# Tuning a minibinder against a pterin pyrophosphokinase

The target is 2-amino-4-hydroxy-6-hydroxymethyldihydropteridine pyrophosphokinase from the Bacteroidota/Chlorobiota group.

Target sequence: MPLRTVLLSLGSNLEPRRERIHEAMTAIAAEILSDCRPSSLYETDPVGYTDQPAFINAALVGTTDLEPEEVHRRCKALEVRLGRTKRERWREREIDVDVILITDVVIGTDALEIPHPRMQERRFVLQPCAEVAPFMIHPILGRSVEDLLARCPDTSAVKVVDSPPVLSPHAHP

Starting binder: RKKLFRVYLKPTNSGELTLEERYDNVLEAAREKGEDDEEAIEKVDKIFERYYGREFEEMLRRRRRRR

In silico complex, binder last:
């Protein structure tokens, strides 16, 4: 299979949120995608009266020759692996890793949909994605990620809270 | 067994295509993968209806009238 660009969205609302995202990105860069570029980390302001922590969201772009279903499977296995290291009474402790776009791929199955079905309505997805892949095209809507962000009806505040993680294992001299 | 709807589009400047041209590209790619025509059309129509709603339905009506 030829190499394709893959755009992922990551999220966590369970402390330590930043470390969970960093760990997930490091694993993705080691196991799933090549030539990864991480976004900054963003926080969505909590709206309403929930006691839940706000999400930290980020995006990761890279390349792969894996089949799209295999990329998805590995992302979901990673969610389980990283969530299962916590033995809380909650069944789901998370890092979310979602496939947003793969260049020139449309998939619609019960288990997987690419493009991600509501990405165009979610500023917390689009803002980090536009940082790393502004010109990547949504094949159904015919618009770049940056154009989708400009048109996004979601007005929730999405603020940078940290710089892009360093994913290289090599020490800097 | 269940068929996976999966298509690889030909490299194009899809951002410059019309709605109908994008629809045709996705549908053609689904047919090239050996999908059953009825099943492929149903799946592609469901996807485009979700994104475009009434605009897509109007496009389909115009398309049918051009036979």
């Amino acid at each position: 299979m030829p190499l394709r660009t893959v755009l992922l969205s990551l999220g966590s609302n369970l402390e330590p949120r930043r470390e969970r995202i960093h760990e997930a990105m490091t694993a993705i860069a080691a196991e799933i995608l090549s030539d990864c570029r991480p976004s900054s980390l963003y926080e969505t302001d909590p709206v309403g009266y929930t006691d839940q922590p706000a999400f930290i969201n980020a995006a990761l772009v890279g390349t792969t020759d894996l089949e799209p279903e295999e990329v998805h499977r590995r992302c979901k296995a990673l969610e389980v692996r990283l969530g299962r290291t916590k033995r809380e009474r909650w069944r789901e402790r998370e890092i979310d890793v979602d496939v947003i776009l793969i260049t020139d791929v449309v998939i619609g199955t019960d288990a997987l949909e690419i493009p991600h079905p509501r990405m165009q309505e979610r500023r917390f997805v689009l803002q980090p994605c536009a940082e790393v892949a502004p010109f990547m095209i949504h094949p159904i809507l015919g618009r770049s990620v940056e154009d989708l962000l400009a048109r996004c009806p979601d007005t929730s505040a999405v603020k940078v809270v940290d710089s892009p993680p360093v994913l290289s294992p090599h020490a800097h001299p | 067994r269940k068929k996976l709807f999966r298509v690889y589009l030909k490299p194009t400047n899809s951002g410059e295509l019309t709605l109908e041209e994008r629809y045709d590209n996705v549908l053609e790619a689904a047919r090239e993968k050996g999908e059953d025509d009825e099943e492929a059309i149903e799946k592609v129509d469901k996807i485009f209806e979700r994104y475009y709603g009434r605009e897509f339905e109007e496009m389909l009506r115009r398309r049918r009238r051009r036979r």

All structures here are computed, and the effect of each substitution is inferred from a prediction of the complex rather than measured.

## 1. F5M/Y8V

What happens when the binder's first strand trades Phe5 for methionine and Tyr8 for valine?

Result: Predicted binding is essentially unchanged. Met5 keeps the backbone hydrogen bond to target Gly108, which needs no particular side chain. Val8 gives up tyrosine's packing against target Met1, Arg4 and Val105 and its hydrogen bond to Glu67, only grazing Arg4 and Asp104. The contacts don't explain why this costs so little. The starting design remains the parent.

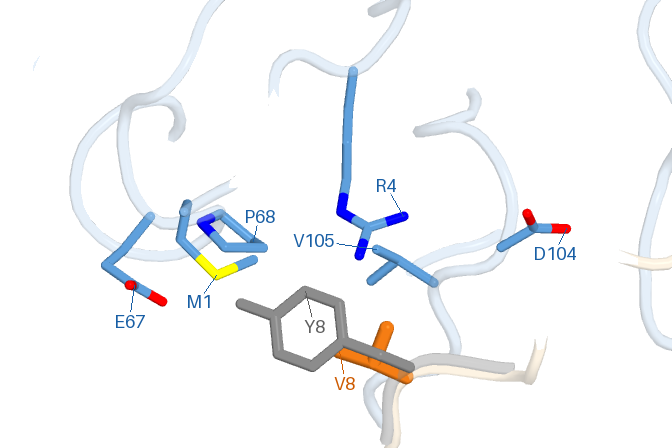
Y8V near target Met1, Arg4, Glu67 and Val105, with the old side chain gray, the new one orange and target residues blue. Only one of the repeated predictions is pictured each time, with dashes for its possible hydrogen bonds; the text counts only contacts that most of the models share.

## 2. Y8F/G15A

What if Tyr8 loses its hydroxyl and loop residue Gly15 gains a methyl group?

Result: Computed binding goes up. Phe8 cannot hydrogen-bond to target Glu67, but it still rests against Met1, Arg4 and Val105 and adds Pro68, surroundings that plausibly suit a nonpolar ring. Ala15 packs against target Ile137, which glycine only brushed, and binder Tyr52 gains a hydrogen bond to the target's Leu141 backbone. Either substitution could be responsible, and both go into the new parent.

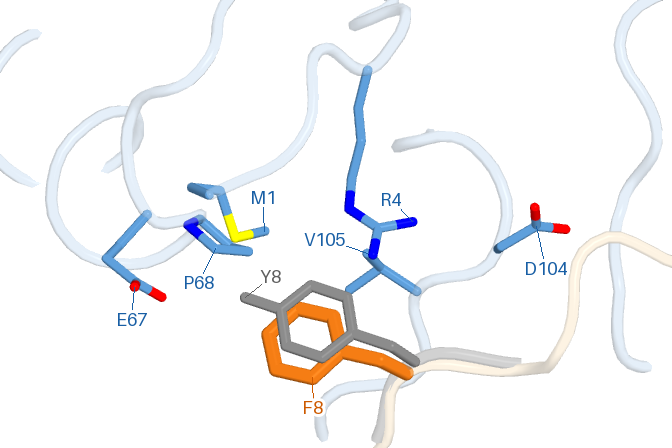
Y8F beside target Met1, Arg4, Glu67, Pro68 and Val105.

## 3. R22K/R50N

Can lysine replace Arg22 in the binder's first helix while asparagine replaces Arg50 in its second?

Result: Predicted affinity falls. Arg22 hydrogen-bonds to the backbone of target Ile140 and leans on Gly142, whereas Lys22 bonds to the Leu141 backbone instead. The short, neutral Asn50 loses the salt bridge to target Glu113 and finds no lasting replacement. Either change could matter, and neither is kept.

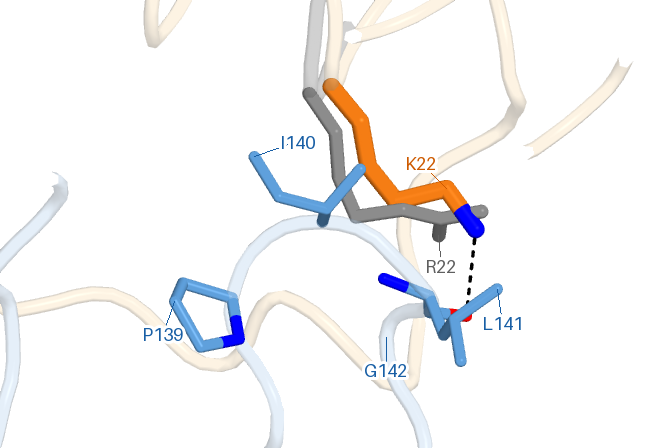
R22K at the target loop from Pro139 to Gly142.

## 4. F8I/R22M

How does the binder fare with isoleucine at position 8 and methionine at 22?

Result: Predicted binding is sharply reduced. Ile8 still touches target Arg4 and Val105 but misses Met1 and Pro68. Met22 lies against target Pro139, Ile140 and Gly142, yet its side chain cannot donate arginine's hydrogen bond. Extra packing by binder Phe5 and Leu9 evidently fails to compensate, and the parent stays.

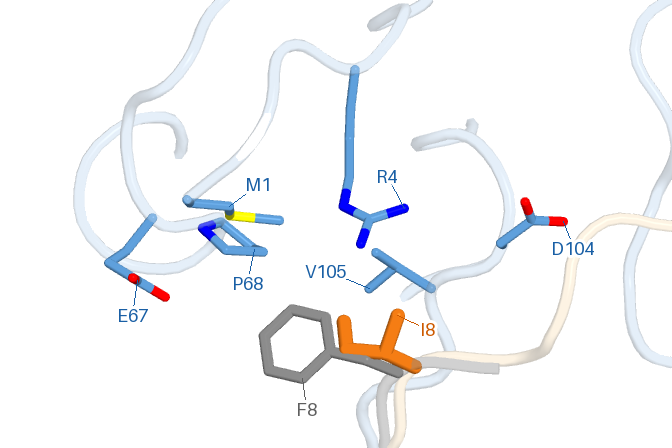
F8I among target Met1, Arg4, Pro68 and Val105.

## 5. F8K

What does a positive charge do in place of Phe8?

Result: The substitution is predicted to diminish binding. Lys8 forms a salt bridge with target Glu67 and still touches Met1 and Arg4, but it loses Pro68 and Val105 and brings its charge close to Arg4's. Repulsion and poorer packing probably outweigh the new ion pair, so Phe8 stays.

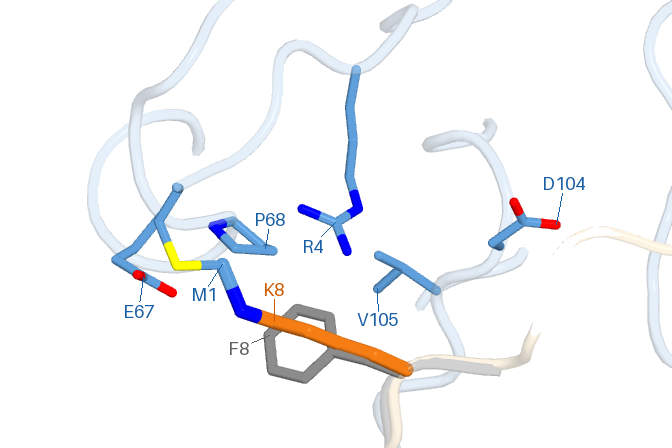
F8K with target Met1, Arg4, Glu67, Pro68 and Val105.

## 6. V7F/R22F

What comes of putting phenylalanine at both strand position 7 and helix position 22?

Result: Computed binding drops steeply, and the mutant cannot be placed reliably on the target. In the parent, Val7 pairs its backbone with target Val106 and packs against it, while Arg22 hydrogen-bonds to the Ile140 backbone. A ring might crowd the first site and cannot supply that bond at the second, but the blame can't be divided. The parent is retained.

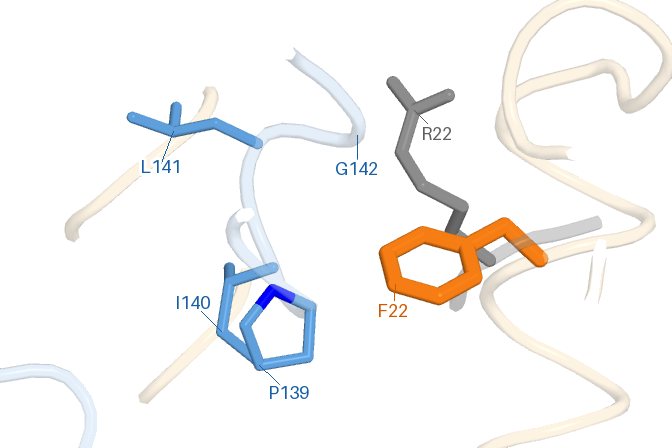
R22F with target Pro139, Ile140, Leu141 and Gly142.

## 7. R50K

Does it matter whether position 50 holds arginine or lysine?

Result: Predicted affinity holds about level. Lys50 preserves the salt bridge to target Glu113, suggesting that either long, positive side chain serves here. With no clear gain, the parent keeps Arg50.

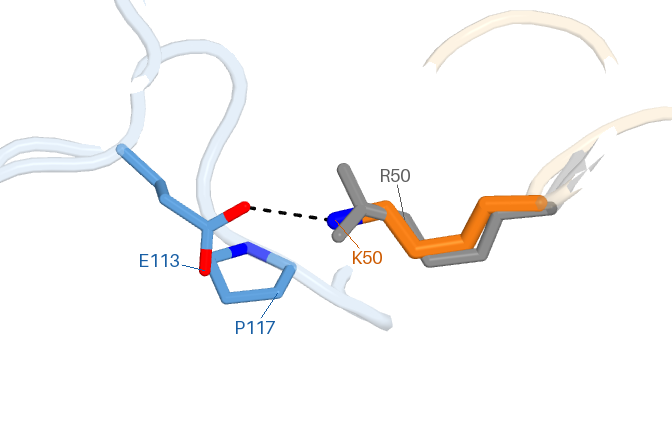
R50K near target Glu113 and Pro117.

## 8. L9F/N13Q

What if the loop after the strand takes larger residues, phenylalanine for Leu9 and glutamine for Asn13?

Result: Predicted affinity falls a long way. Phe9 retains the backbone hydrogen bond to target Asp104 but packs against Pro139 instead of Asp104. Gln13 loses asparagine's faint touch on target Ile137. Farther off, binder Tyr52 loses its packing on Ile140 and its bond to Leu141, hinting at a wider shift in fit. Both substitutions are dropped.

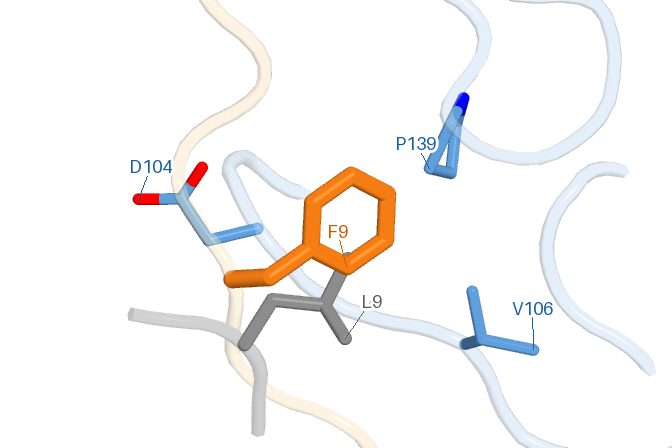
L9F among target Asp104, Val106 and Pro139.

## 9. F5S/L9P

How do serine at position 5 and proline at position 9 affect the design?

Result: The pair is predicted to diminish binding severely, leaving no trustworthy model of the complex. The parent's Phe5 and Leu9 make backbone hydrogen bonds to target Gly108 and Asp104. Proline has no amide hydrogen and restricts the backbone, so it may disrupt this pairing, though serine could contribute too. The parent stands.

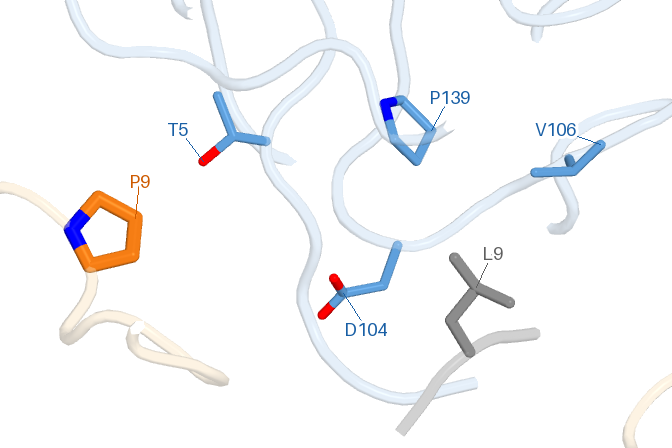
L9P, with the mutant laid onto the parent's pose, near target Asp104, Val106 and Pro139.

## 10. R6K/N13L

What follows when strand residue Arg6 becomes lysine and loop residue Asn13 becomes leucine?

Result: Computed binding goes down. Like arginine, Lys6 forms salt bridges with target Glu67 and Glu69 and packs against Glu69 and Ile107. Leu13 has no persistent target contact, where asparagine brushed Ile137. Such small differences don't explain the decline, and the mutant is set aside.

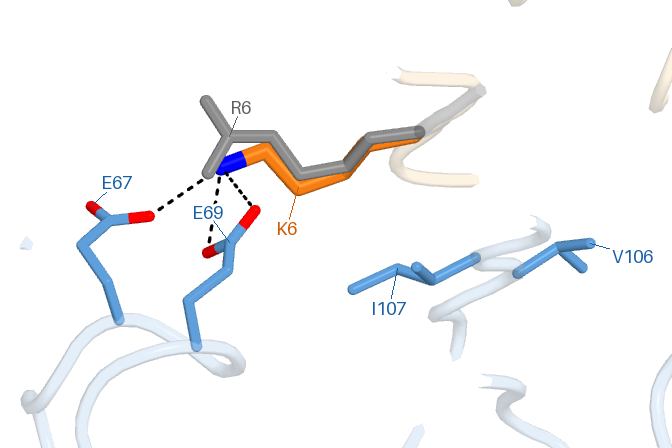
R6K beside target Glu67, Glu69 and Ile107.

## 11. V7M

How does a longer, flexible methionine compare with Val7?

Result: Predicted binding is reduced. Met7 keeps the backbone hydrogen bond and packing with target Val106, and binder Phe5 even adds contacts with Val106 and Ile107. The contacts offer no explanation, though valine's branched shape generally favors a strand and may hold this one steadier. Val7 remains.

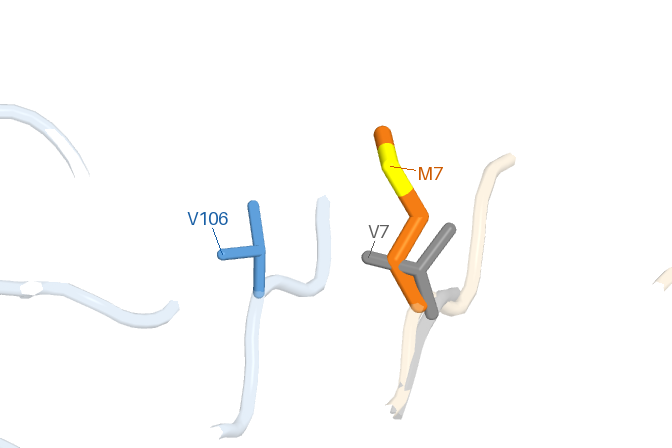
V7M next to target Val106.

## 12. I47M

What does methionine do in place of Ile47, in the second helix?

Result: Computed binding stays about the same. Isoleucine packs against target Ile140, and methionine keeps that contact while reaching Val106 and Glu113. Binder Val26 also meets Val106. Touching more of the target brings no evident benefit here, so Ile47 is retained.

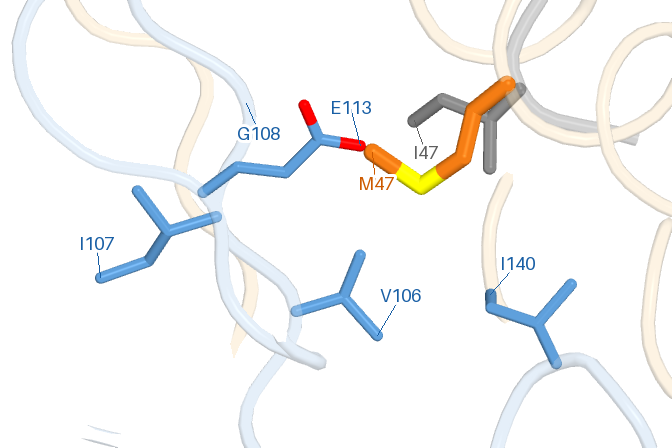
I47M among target Val106, Glu113 and Ile140.

## 13. R22F/Y51L

What happens with phenylalanine at position 22 and leucine replacing Tyr51 in the second helix?

Result: Predicted affinity plunges, and the binder's placement becomes uncertain. The parent's Tyr51 lies against target Gln120, His138, Ile140 and Leu141, a broad patch that leucine may be too small to cover. Phe22 also removes the group that hydrogen-bonds to the Ile140 backbone. It appeared in the similar collapse of mutant 6, so Leu51 need not be the cause. Neither is adopted.

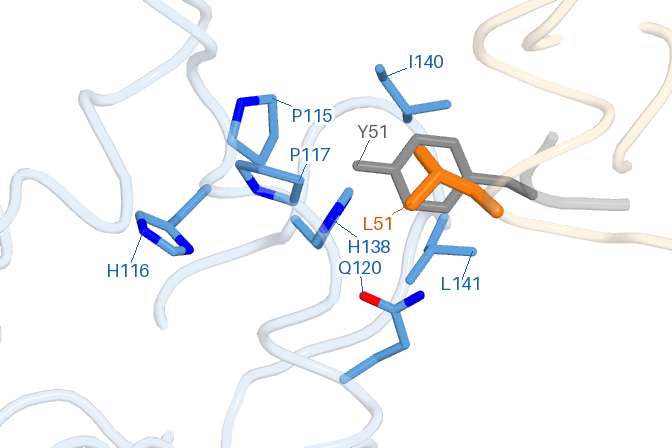
Y51L with target Gln120, His138, Ile140 and Leu141.

## 14. V7A/L9Y

What if Val7 shrinks to alanine while Leu9 grows to tyrosine?

Result: The combination is predicted to diminish binding. Ala7 keeps its backbone bond to target Val106 but no longer packs against it. Tyr9 preserves leucine's contacts with target Asp104 and adds Pro139, while binder Pro11 and Val26 gain packing too. Losing valine's shape is a plausible cause, though the bulkier Tyr9 may share responsibility. The parent is unchanged.

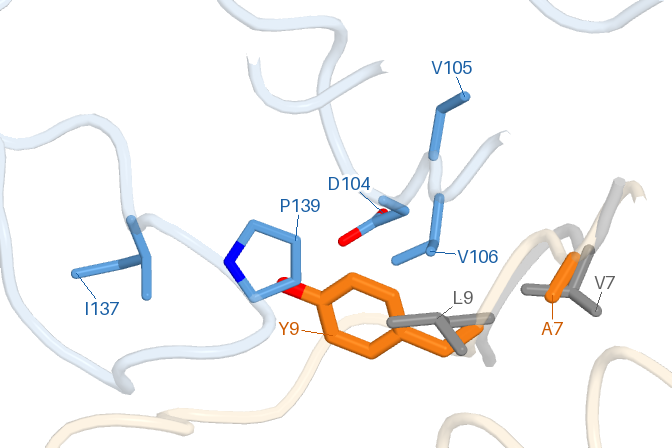
V7A/L9Y near target Asp104, Val106 and Pro139.

## 15. N13L

What does leucine at position 13 do by itself?

Result: Predicted affinity falls, so this substitution could account for the decline in mutant 10. The light contact with target Ile137 disappears, and binder Arg22 exchanges its hydrogen bond to the Ile140 backbone for packing on Pro139 and Ile140. Asparagine may help shape the binder's loop, influencing the interface indirectly. It stays.

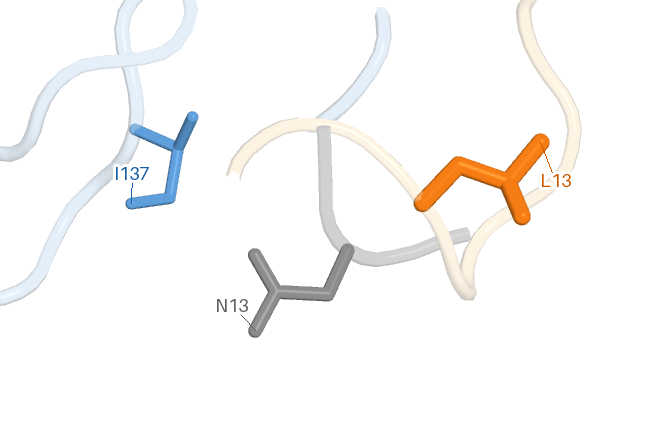
N13L near target Ile137.

## 16. K3R

Does arginine in place of Lys3, just before the strand, make a difference?

Result: Predicted binding is much as before. Lysine only skims target Gly108, Thr109 and Asp110, and arginine makes no stable contact, as expected of a peripheral position. Binder Tyr52 loses its bond to the target's Leu141 backbone at no apparent cost. Lys3 is kept.

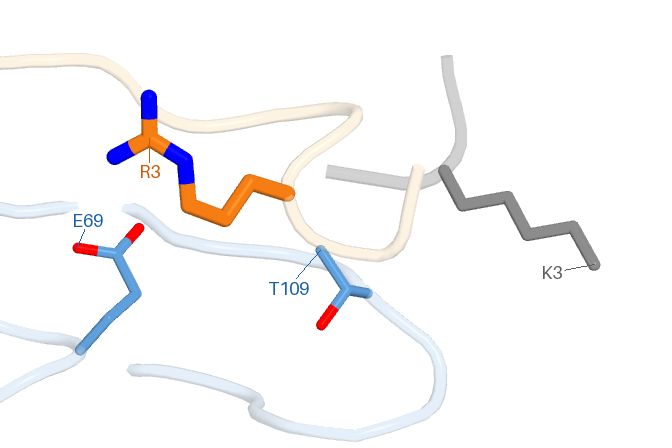
K3R near target Glu69 and Thr109, with the parent laid onto the mutant's pose.

## 17. Y52M

What happens when methionine replaces Tyr52 in the second helix?

Result: Computed binding barely moves. Tyrosine hydrogen-bonds to the backbone of target Ile140 and Leu141 and packs against both, while methionine only packs against Leu141. Those bonds may add little net benefit, since polar groups can also bond with water. The parent retains Tyr52.

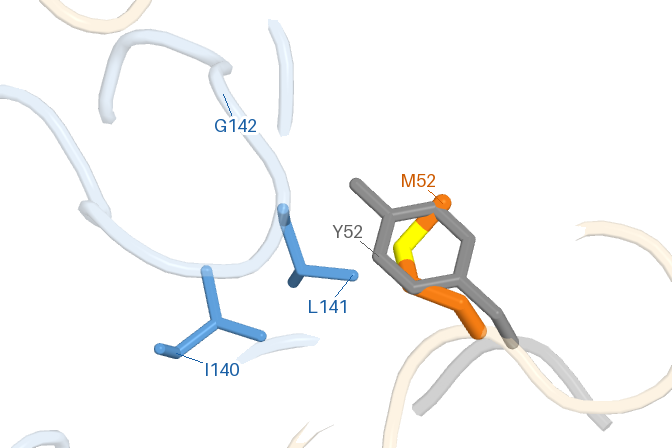
Y52M beside target Ile140, Leu141 and Gly142.

## 18. L9H

How does the polar ring of histidine compare with Leu9?

Result: Predicted binding is greatly reduced. His9 loses the backbone hydrogen bond to target Asp104 and hardly reaches that residue. Along the binder's strand, Phe5 loses its bond to target Gly108, Arg6 its packing on Glu69, and Phe8 its contact with Met1. Leucine seems to help seat the whole strand, and it stays.

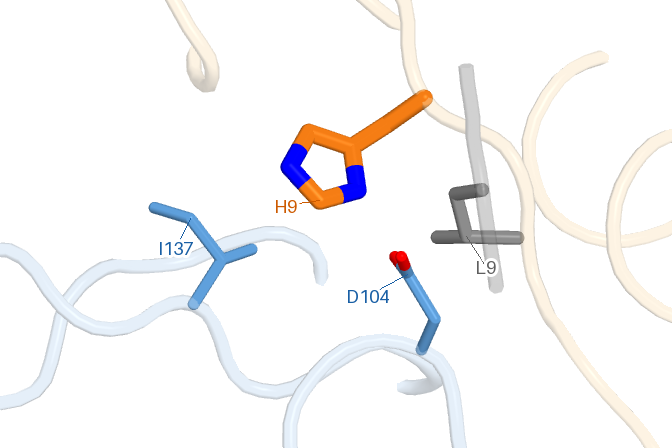
L9H near target Asp104 and Ile137, with the parent laid onto the mutant's pose.

## 19. S14Y

What does tyrosine do in place of the small loop residue Ser14?

Result: The substitution is predicted to boost binding. Serine only grazes target Ile137, Pro139 and Gly142, whereas Tyr14 packs against Ile137 and Pro139 and hydrogen-bonds to Asp104. Binder Leu9 also gains contact with Pro139, and Pro11 with Asp104. A ring with a polar tip appears well suited to nonpolar surface beside an acid. This mutant becomes the parent.

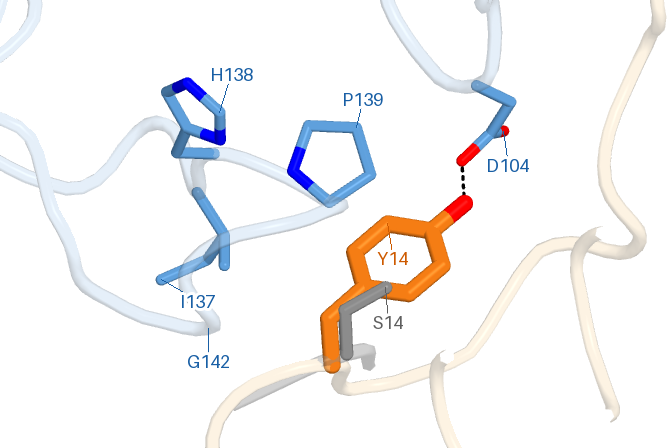
S14Y among target Asp104, Ile137, Pro139 and Gly142.

## What this target wants

The best design carries Y8F/S14Y/G15A. Its interface is modelled with confidence, and its predicted binding is far better than the starting design's.

Final binder: RKKLFRVFLKPTNYAELTLEERYDNVLEAAREKGEDDEEAIEKVDKIFERYYGREFEEMLRRRRRRR

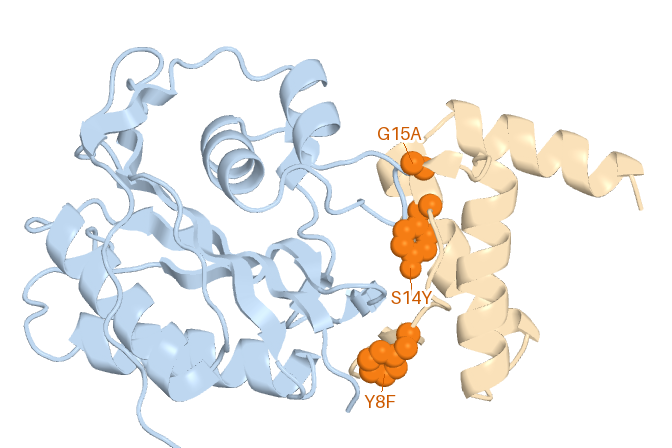
The final complex, with the target pale blue, the binder pale orange and side chains that differ from the start as orange spheres.

The predictions favor a binder strand whose backbone pairs, at positions 5, 7 and 9, with target Gly108, Val106 and Asp104. They prefer compact valine at 7 and leucine at 9, where every replacement appeared in a mutant with lower computed binding. A positive residue at 6 meets target Glu67 and Glu69. Phenylalanine suits the patch around target Met1, Pro68 and Val105 at position 8, although its benefit was never separated from Ala15's.

The other main site is the target loop from Ile137 to Gly142. Here the predictions favor tyrosine at 14, the only gain traced to a single substitution, with asparagine kept at 13. Arg22's hydrogen bond and Tyr51's broad packing look worth preserving, though neither residue was changed alone. Ile47, Phe48 and Tyr52 add nonpolar cover over target Ile140, with methionine tolerated at 47 or 52. Arginine or lysine at 50 pairs with target Glu113.

The predictions argue against lysine at 8 beside target Arg4, rings or proline at 9, leucine at 13 and nonpolar residues at 22. They also caution against trading a well-fitting side chain for one that merely touches more of the target.